# Minibinder design review: a SET domain-containing protein

The target was a SET domain-containing protein from unclassified Alphaproteobacteria.

Target sequence: MKRQLHKHVKVKRGAHGLGLFATGPVKKGAVVAEYWGPIITEEEADRCGGKYLFELENNLAIDGKGRKNVARYINHSCSPNCEPIEDEKARRVFIHARRDIKPGEEFGYDYGKSYWDAHIKPIGCRCGCGGKGPKRWR

Starting binder sequence: NEEQRREAELEQLEALRRAARRLRRAATKAERTGRTGSLSEEDVLAIIDKAETIIAILTQMIDRVRAQ

Here is the predicted structure of the unmutated complex.
Amino acid sequence: MKRQLHKHVKVKRGAHGLGLFATGPVKKGAVVAEYWGPIITEEEADRCGGKYLFELENNLAIDGKGRKNVARYINHSCSPNCEPIEDEKARRVFIHARRDIKPGEEFGYDYGKSYWDAHIKPIGCRCGCGGKGPKRWR
Amino acid sequence: NEEQRREAELEQLEALRRAARRLRRAATKAERTGRTGSLSEEDVLAIIDKAETIIAILTQMIDRVRAQ
């Protein structure tokens, strides 16, 4: 089974560290990248404590610390142009474009309120939202 | 001893966080599918919000214990 990655993506240094950027047009609905890695239990995820764990249904997680996981470079955005979608049967996570994305744009998805409250809110969000968080929480 | 106490504390905090994540997943699924029974959409959304807060608190506690 082959890891999915859009042809128009590149890891680049942005204003606030590394990010994933569009190198050409990406159509709404296209898979930008797969959040790829071994499937582990949530107990195993807690024990390893890694930075790139992605929660799945059925008490599982993807351990995304490997270099093949290009999606790990997609930063949080409070106004995201992407969204992760889980295929529960396949136990895979695909980052999809929520709208047409122009060359040069940085990909971003909402990491979730608990992540934002624990890690982003205390130090200030760098996505340009002014510290308010995503609209859908407000 | 100290390391054993820290590991036991982490196990307890991690179990609580797993339970809160499971609650969030169940409530989110109920909200998305409309299978809330007699619960209002407002109540289900409030449950999700509280679960998110609990997860964040536990994450910060876990991070603090691991940094000791």
């Amino acid at each position: 089974m082959k890891r999915q990655l859009h042809k128009h993506v590149k890891v680049k240094r942005g204003a606030h560290g590394l990010g994933l950027f569009a190198t050409g047009p990406v159509k709404k609905g296209a898979v930008v990248a797969e959040y790829w890695g071994p499937i582990i239990t949530e107990e195993e995820a807690d024990r390893c404590g890694g930075k790139y764990l992605f929660e799945l249904e059925n008490n599982l997680a993807i351990d995304g610390k490997g270099r093949k996981n290009v999606a790990r470079y997609i930063n949080h955005s409070c106004s995201p142009n992407c969204e992760p979608i889980e295929d529960e049967k396949a136990r895979r996570v695909f980052i999809h474009a929520r709208r047409d994305i122009k060359p040069g744009e940085e990909f971003g998805y909402d990491y979730g309120k608990s992540y934002w409250d624990a890690h982003i809110k205390p130090i200030g969000c760098r996505c340009g939202c002014g510290g308010k968080g995503p609209k859908r929480w407000r | 001893n100290e390391e054993q106490r820290r590991e036991a504390e982490l196990e307890q905090l991690e179990a609580l966080r797993r339970a809160a994540r499971r609650l969030r997943r169940a409530a989110t699924k109920a909200e998305r599918t409309g299978r809330t029974g007699s619960l209002s959409e407002e109540d289900v959304l409030a449950i999700i919000d509280k679960a998110e807060t609990i997860i964040a608190i536990l994450t910060q506690m876990i991070d603090r214990v691991r940094a000791q």

All structures and outcomes here were computed, with each design judged by a score of its predicted interface and not by experiment.

## Design 1: R24N, R25H, I55Q

The binder mutations R24N, R25H and I55Q were predicted to destabilize the starting complex severely. On helix 1, R24 and R25 had formed salt bridges with target E55, and R25 another with target E42. On helix 2, I55 had rested against target S114. The variant could not be placed reliably, plausibly because asparagine and histidine lack arginine's reach and dependable positive charge. The starting design was kept.

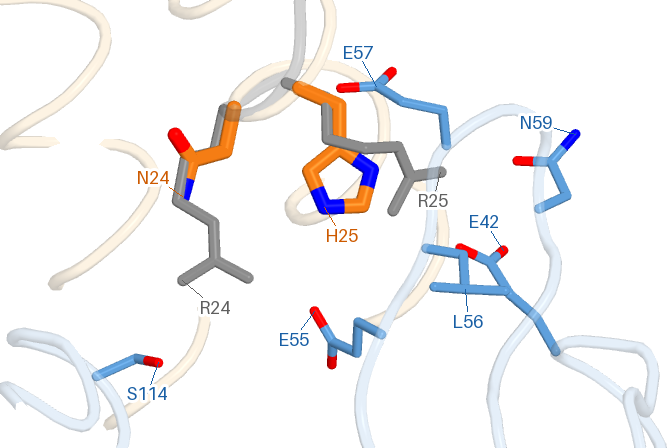
Binder R25H and R24N, with old side chains in gray, new ones in orange, and target E42, E55, L56, E57, N59 and S114 in blue. Only one of the repeated predictions is pictured each time, with dashes for its possible hydrogen bonds; a bond that most other predictions lack is treated as absent in the text.

## Design 2: N1G, E14F

With N1G and E14F, the binder was superior by the score and became the best design so far. On helix 1, E14 had pressed its negative charge against target D46, whereas F14 lay against target D46 and R47. New salt bridges joined binder E11 to target R47 and binder R21 to target E55. Position 1 had no lasting contact either way, so relief of repulsion and added packing at position 14 were the likelier explanation.

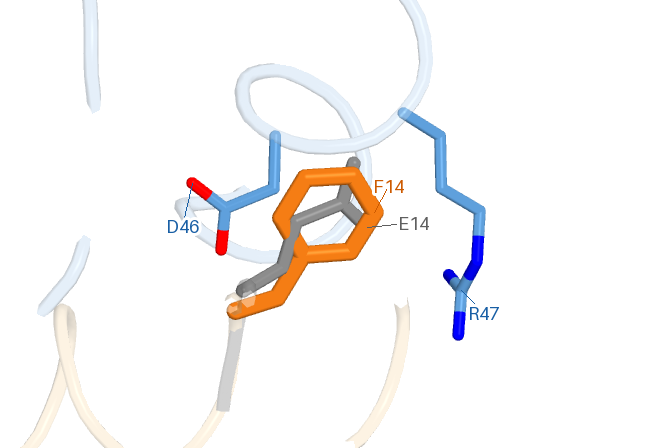
Binder E14F beside target D46 and R47.

## Design 3: F14L, R24L, T59D, Q60R

Combining F14L, R24L, T59D and Q60R gave a design far inferior to design 2 by the score. No dependable binding geometry emerged. Leucine could not reproduce R24's salt bridge to target E55 or its hydrogen bond to target S114. On helix 2, T59 and Q60 had both leaned on target A118, whose methyl group offers nothing to a charged partner.

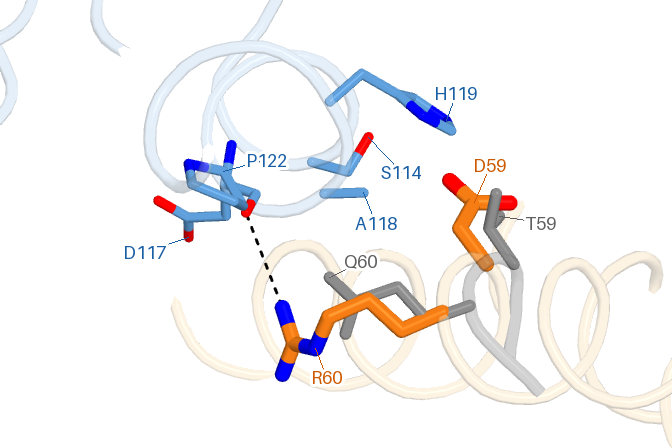
Binder Q60R and T59D with target S114, D117, A118, H119 and P122.

## Design 4: R17Y, R18L, E52G, D63I

A large destabilization was predicted for R17Y, R18L, E52G and D63I. Both arginines had paired with target D46, while binder E52 had hydrogen-bonded to the side chain and backbone of target S114. Binder D63 had only grazed target H119. Losing polar anchors on both helices may explain why the variant's position was uncertain.

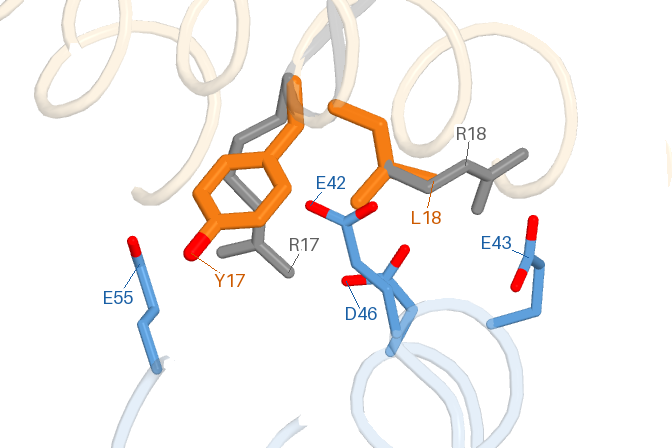
Binder R17Y and R18L, overlaid on the earlier design's pose, with target E42, E43, D46 and E55.

## Design 5: R22L, T59L

The pair R22L and T59L was also far inferior by the score. Binder R22 had made a salt bridge with target E42 and a hydrogen bond with target N59, neither possible for a leucine side chain. Binder L59 would also put more bulk against target A118. With no trustworthy model of the complex, the two effects could not be separated.

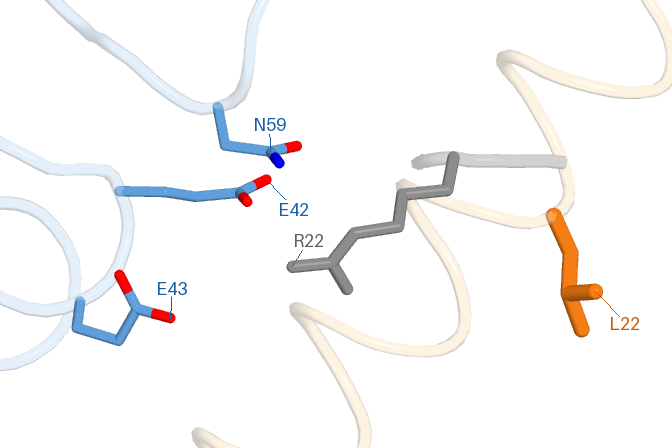
Binder R22L, superimposed on the earlier design's pose, near target E42, E43 and N59.

## Design 6: F14Y, R22A, R25K, E52R

F14Y, R22A, R25K and E52R were predicted to destabilize the complex greatly. The binder found no clear placement, so only the old contacts offered clues. Alanine could not span R22's distance to target E42. Lysine kept R25's charge but lacked the forked tip suited to engaging target E42, E55 and N59 together. E52R would also bring a positive charge next to target K113.

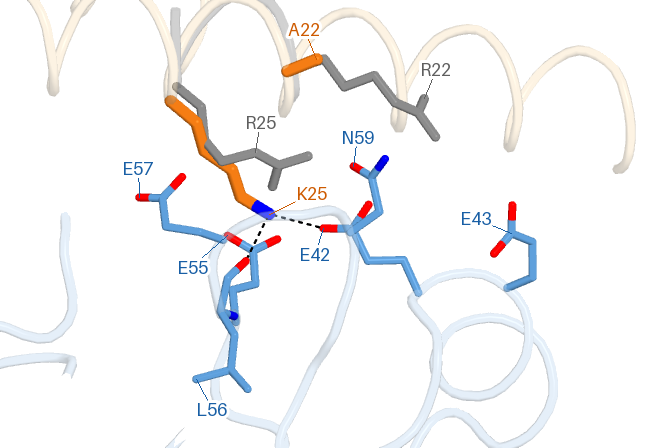
Binder R25K and R22A among target E42, E43, E55, L56, E57 and N59.

## Design 7: F14I, R18P, R22Y, E52L

By the score, F14I, R18P, R22Y and E52L made a much inferior binder. Its arrangement on the target was unresolved. The mutations removed arginines that had paired with target E42, E43 and D46, along with the carboxylate that held target S114. Proline, which cannot donate a backbone hydrogen bond, may also have distorted helix 1.

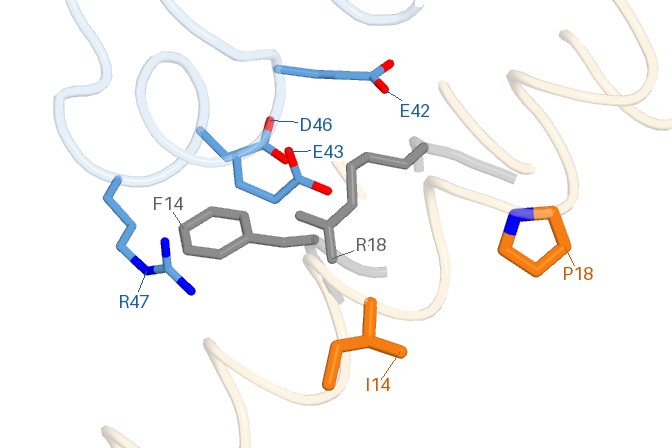
Binder R18P and F14I, laid onto the earlier design's pose, with target E42, E43, D46 and R47.

## Design 8: F14T, I55S

Together, F14T and I55S were predicted to be strongly destabilizing. Binder F14 had covered target D46 and R47, and binder I55 had sat against target S114. Although no charge changed, the prediction gave no reliable complex. Small polar side chains probably packed less well, and both are weak helix formers.

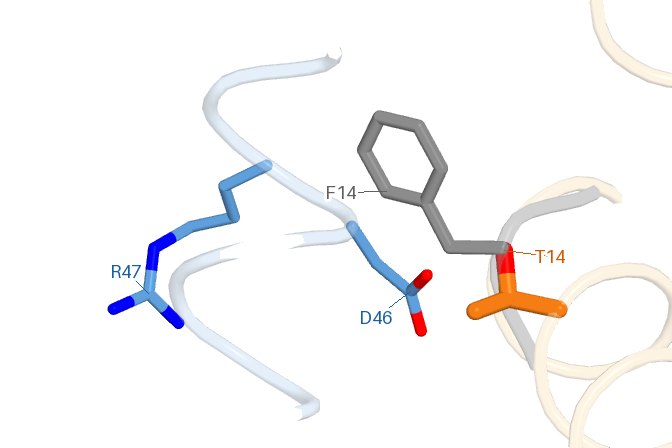
Binder F14T next to target D46 and R47.

## Design 9: R32K, Q60I, D63T

R32K, Q60I and D63T were predicted to stabilize the complex relative to design 2, and all were carried forward. On helix 2, I60 gave up glutamine's hydrogen bond to the backbone of target A118 but still nestled against that residue. Binder T63 lost the aspartate's faint contact with target H119, and position 32 remained without a steady partner. A nonpolar neighbor may suit target A118, but the contacts did not clearly explain the gain.

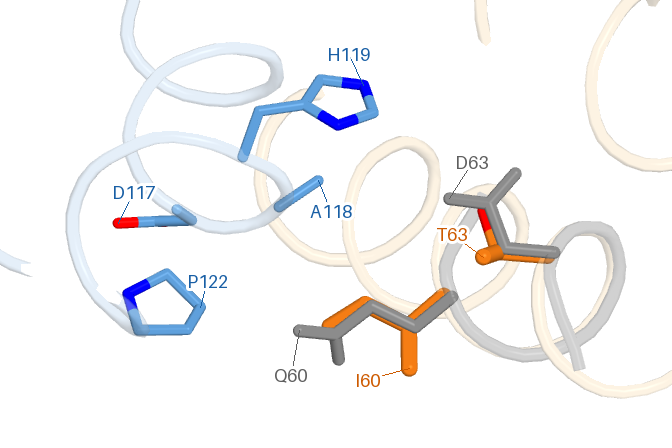
Binder Q60I and D63T with target D117, A118, H119 and P122.

## Design 10: R18E, R22T

Against design 9, now the best design so far, R18E with R22T was far inferior by the score. Binder R18 had formed a salt bridge with target D46, and binder R22 one with target E42. The variant had no convincing docked position, probably because it removed both positive charges and pointed a glutamate into an acidic patch.

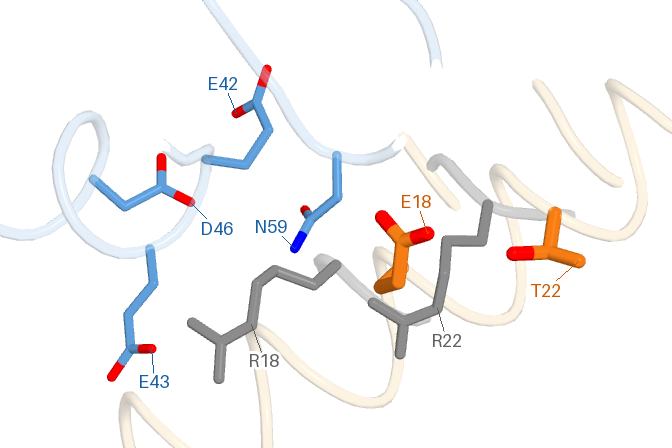
Binder R18E and R22T near target E42, E43, D46 and N59.

## Design 11: R24H, R25I, R66Y

The prediction for R24H, R25I and R66Y was a sharply destabilized complex. H24 made no persistent contact, and I25 kept only the packing against target E57, so both positions lost their salt bridges. On helix 2, Y66 merely brushed target D46 and R47, whose backbone R66 had hydrogen-bonded. Binder R21 picked up a salt bridge to target E42, apparently too little to compensate.

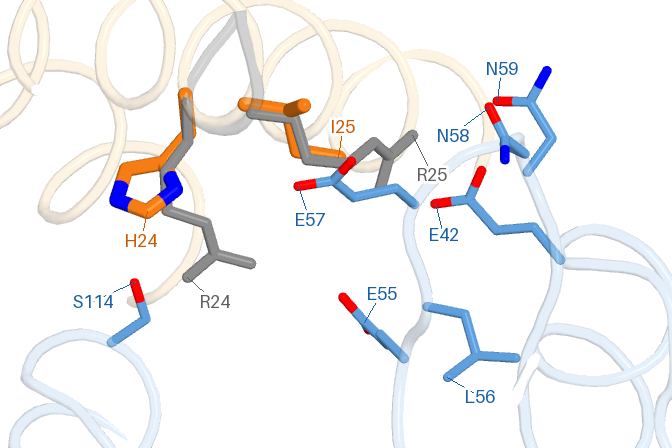
Binder R25I and R24H with target E42, E55, L56, E57, N58, N59 and S114.

## Design 12: E11K, A56G, T59Y, I60E

E11K, A56G, T59Y and I60E left the binder far inferior by the score. Y59 reached target H119 as well as A118, but G56 scarcely met target S114, where alanine had packed. Binder E60 lost contact with target A118, and K11 lost a marginal one with target R47. Thinner packing along helix 2, perhaps worsened by glycine's flexibility, was a plausible cause.

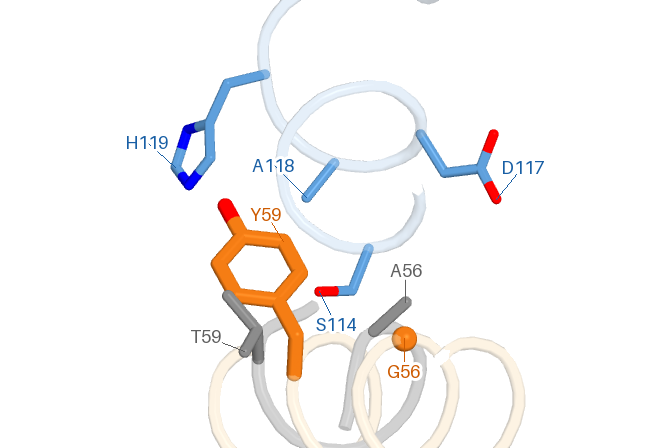
Binder T59Y and A56G beside target S114, D117, A118 and H119.

## Design 13: Q12E, A27M, T28N, T53D

Adding Q12E, A27M, T28N and T53D was predicted to stabilize the complex, making this the best design so far. On helix 2, T53 had hardly reached target K113, whereas D53 formed a salt bridge with it, despite the like charge of target D117 nearby. Binder R22 also gained a salt bridge to target E43. The other mutated positions had no steady target contact, which made T53D the likeliest contributor, though it was never tested alone.

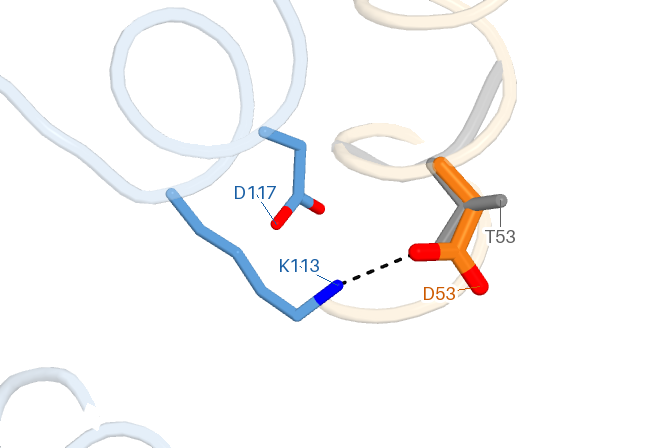
Binder T53D with target K113 and D117.

## Design 14: R17N, R18Y, R21H, E52N

The design with R17N, R18Y, R21H and E52N was far inferior to design 13 by the score. All the replaced arginines had converged on target D46, with R18 also pairing with target E43 and R21 with target E55. No credible binding mode remained, as might be expected after neutralizing this cluster and shortening the side chain that held target S114.

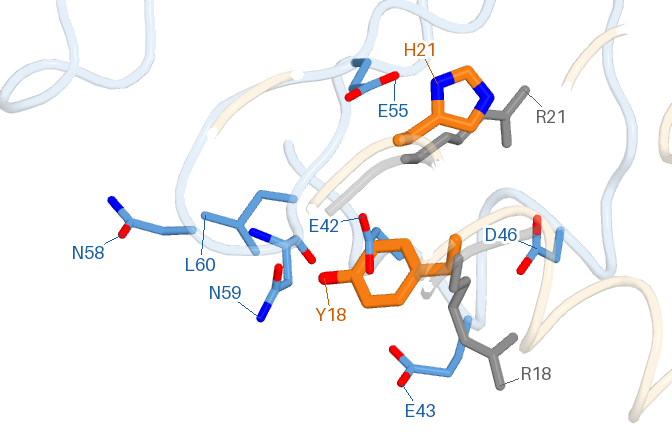
Binder R18Y and R21H, overlaid on the earlier design's pose, with target E42, E43, D46, E55, N58, N59 and L60.

## Design 15: E11D, R25W

E11D and R25W were predicted to destabilize the complex, though less severely than the other rejected mutations. The shorter D11 lost the salt bridge to target R47. W25 lay against target E57 and hydrogen-bonded to it, but gave up arginine's salt bridges to target E42 and E55. Its hold on target E57, and a new pairing of binder R21 with target E42, may have softened the loss.

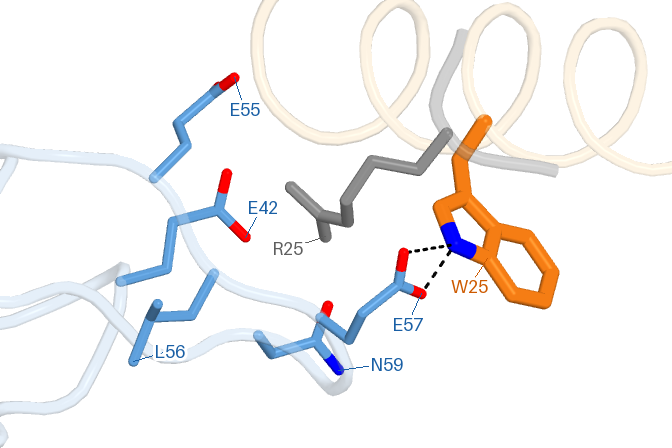
Binder R25W among target E42, E55, L56, E57 and N59.

## Design 16: E11M, F14H, R18E, R25E

With E11M, F14H, R18E and R25E, the binder was greatly inferior by the score. It could not be positioned with any certainty. R18 had paired with target E43 and D46, and R25 with target E42 and E55, so glutamates probably turned attraction into repulsion at both sites. Methionine also could not keep E11's salt bridge to target R47.

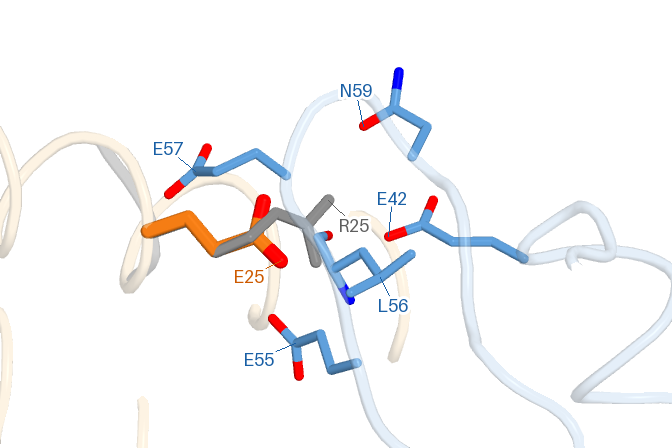
Binder R25E, superimposed on the earlier design's pose, with target E42, E55, L56, E57 and N59.

## Design 17: R24L, D49E

R24L and D49E brought a large predicted destabilization, and neither was kept. L24 lost the salt bridge to target E55 and the hydrogen bond to target S114, while E49 on helix 2 lost only a glancing contact with target K113. R24 therefore seemed the costlier loss, since it had linked a target strand to a target helix.

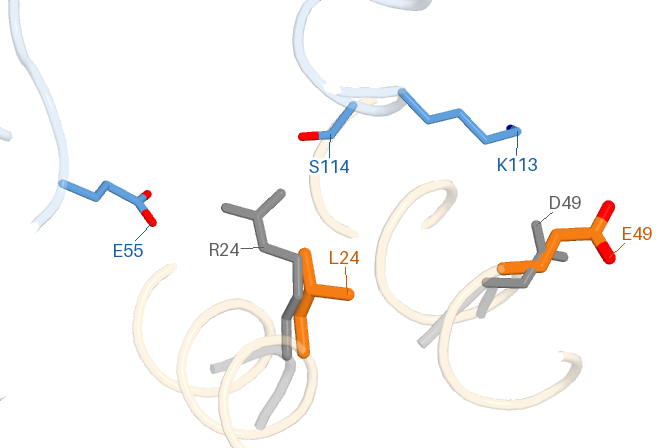
Binder R24L and D49E near target E55, K113 and S114.

## The resulting binder

Design 13 was the best overall, far superior to the start by the score and with a confidently predicted interface. It carried N1G, Q12E, E14F, A27M, T28N, R32K, T53D, Q60I and D63T.

Final binder sequence: GEEQRREAELEELFALRRAARRLRRAMNKAEKTGRTGSLSEEDVLAIIDKAEDIIAILTIMITRVRAQ

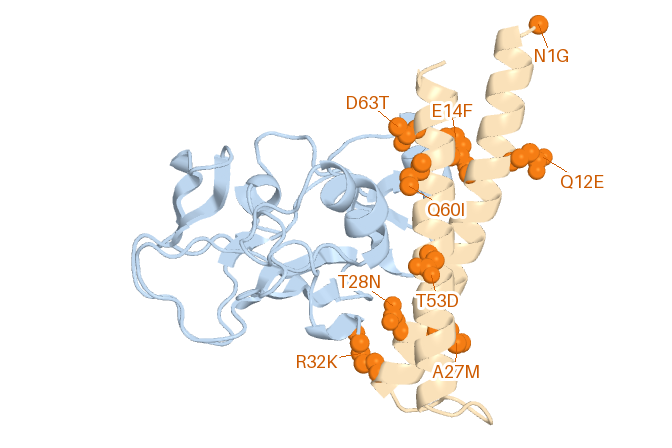
The whole final complex, with the target in pale blue, the binder in pale orange and side chains that differ from the start as orange spheres.

## What this target wants from a binder

Above all, the predictions favored arginines along helix 1, facing the target's acidic surface. Binder R17, R18 and R21 surrounded target D46, binder R22 and R25 engaged target E42, and binder R21, R24 and R25 shared target E55. Every design that replaced any of them was inferior, although mutations always came in groups, so individual contributions remained inferences. Beside this cluster, the preferred binder had phenylalanine at position 14 against target D46 and glutamate at position 11 reaching target R47.

On helix 2, the predictions favored acidic side chains at positions 52 and 53, for target S114 and K113 respectively. They also favored uncharged packing, with binder I55 and A56 against target S114 and binder T59 and I60 against target A118. Binder R66 added hydrogen bonds to the backbone of target D46 and R47.

The predictions argued against acidic residues at binder positions 14, 18 and 25, neutral replacements for the interface arginines, and a positive charge at position 52. Charges facing target A118, small or polar substitutes at position 55, and proline or glycine within the helices likewise appeared only in inferior designs.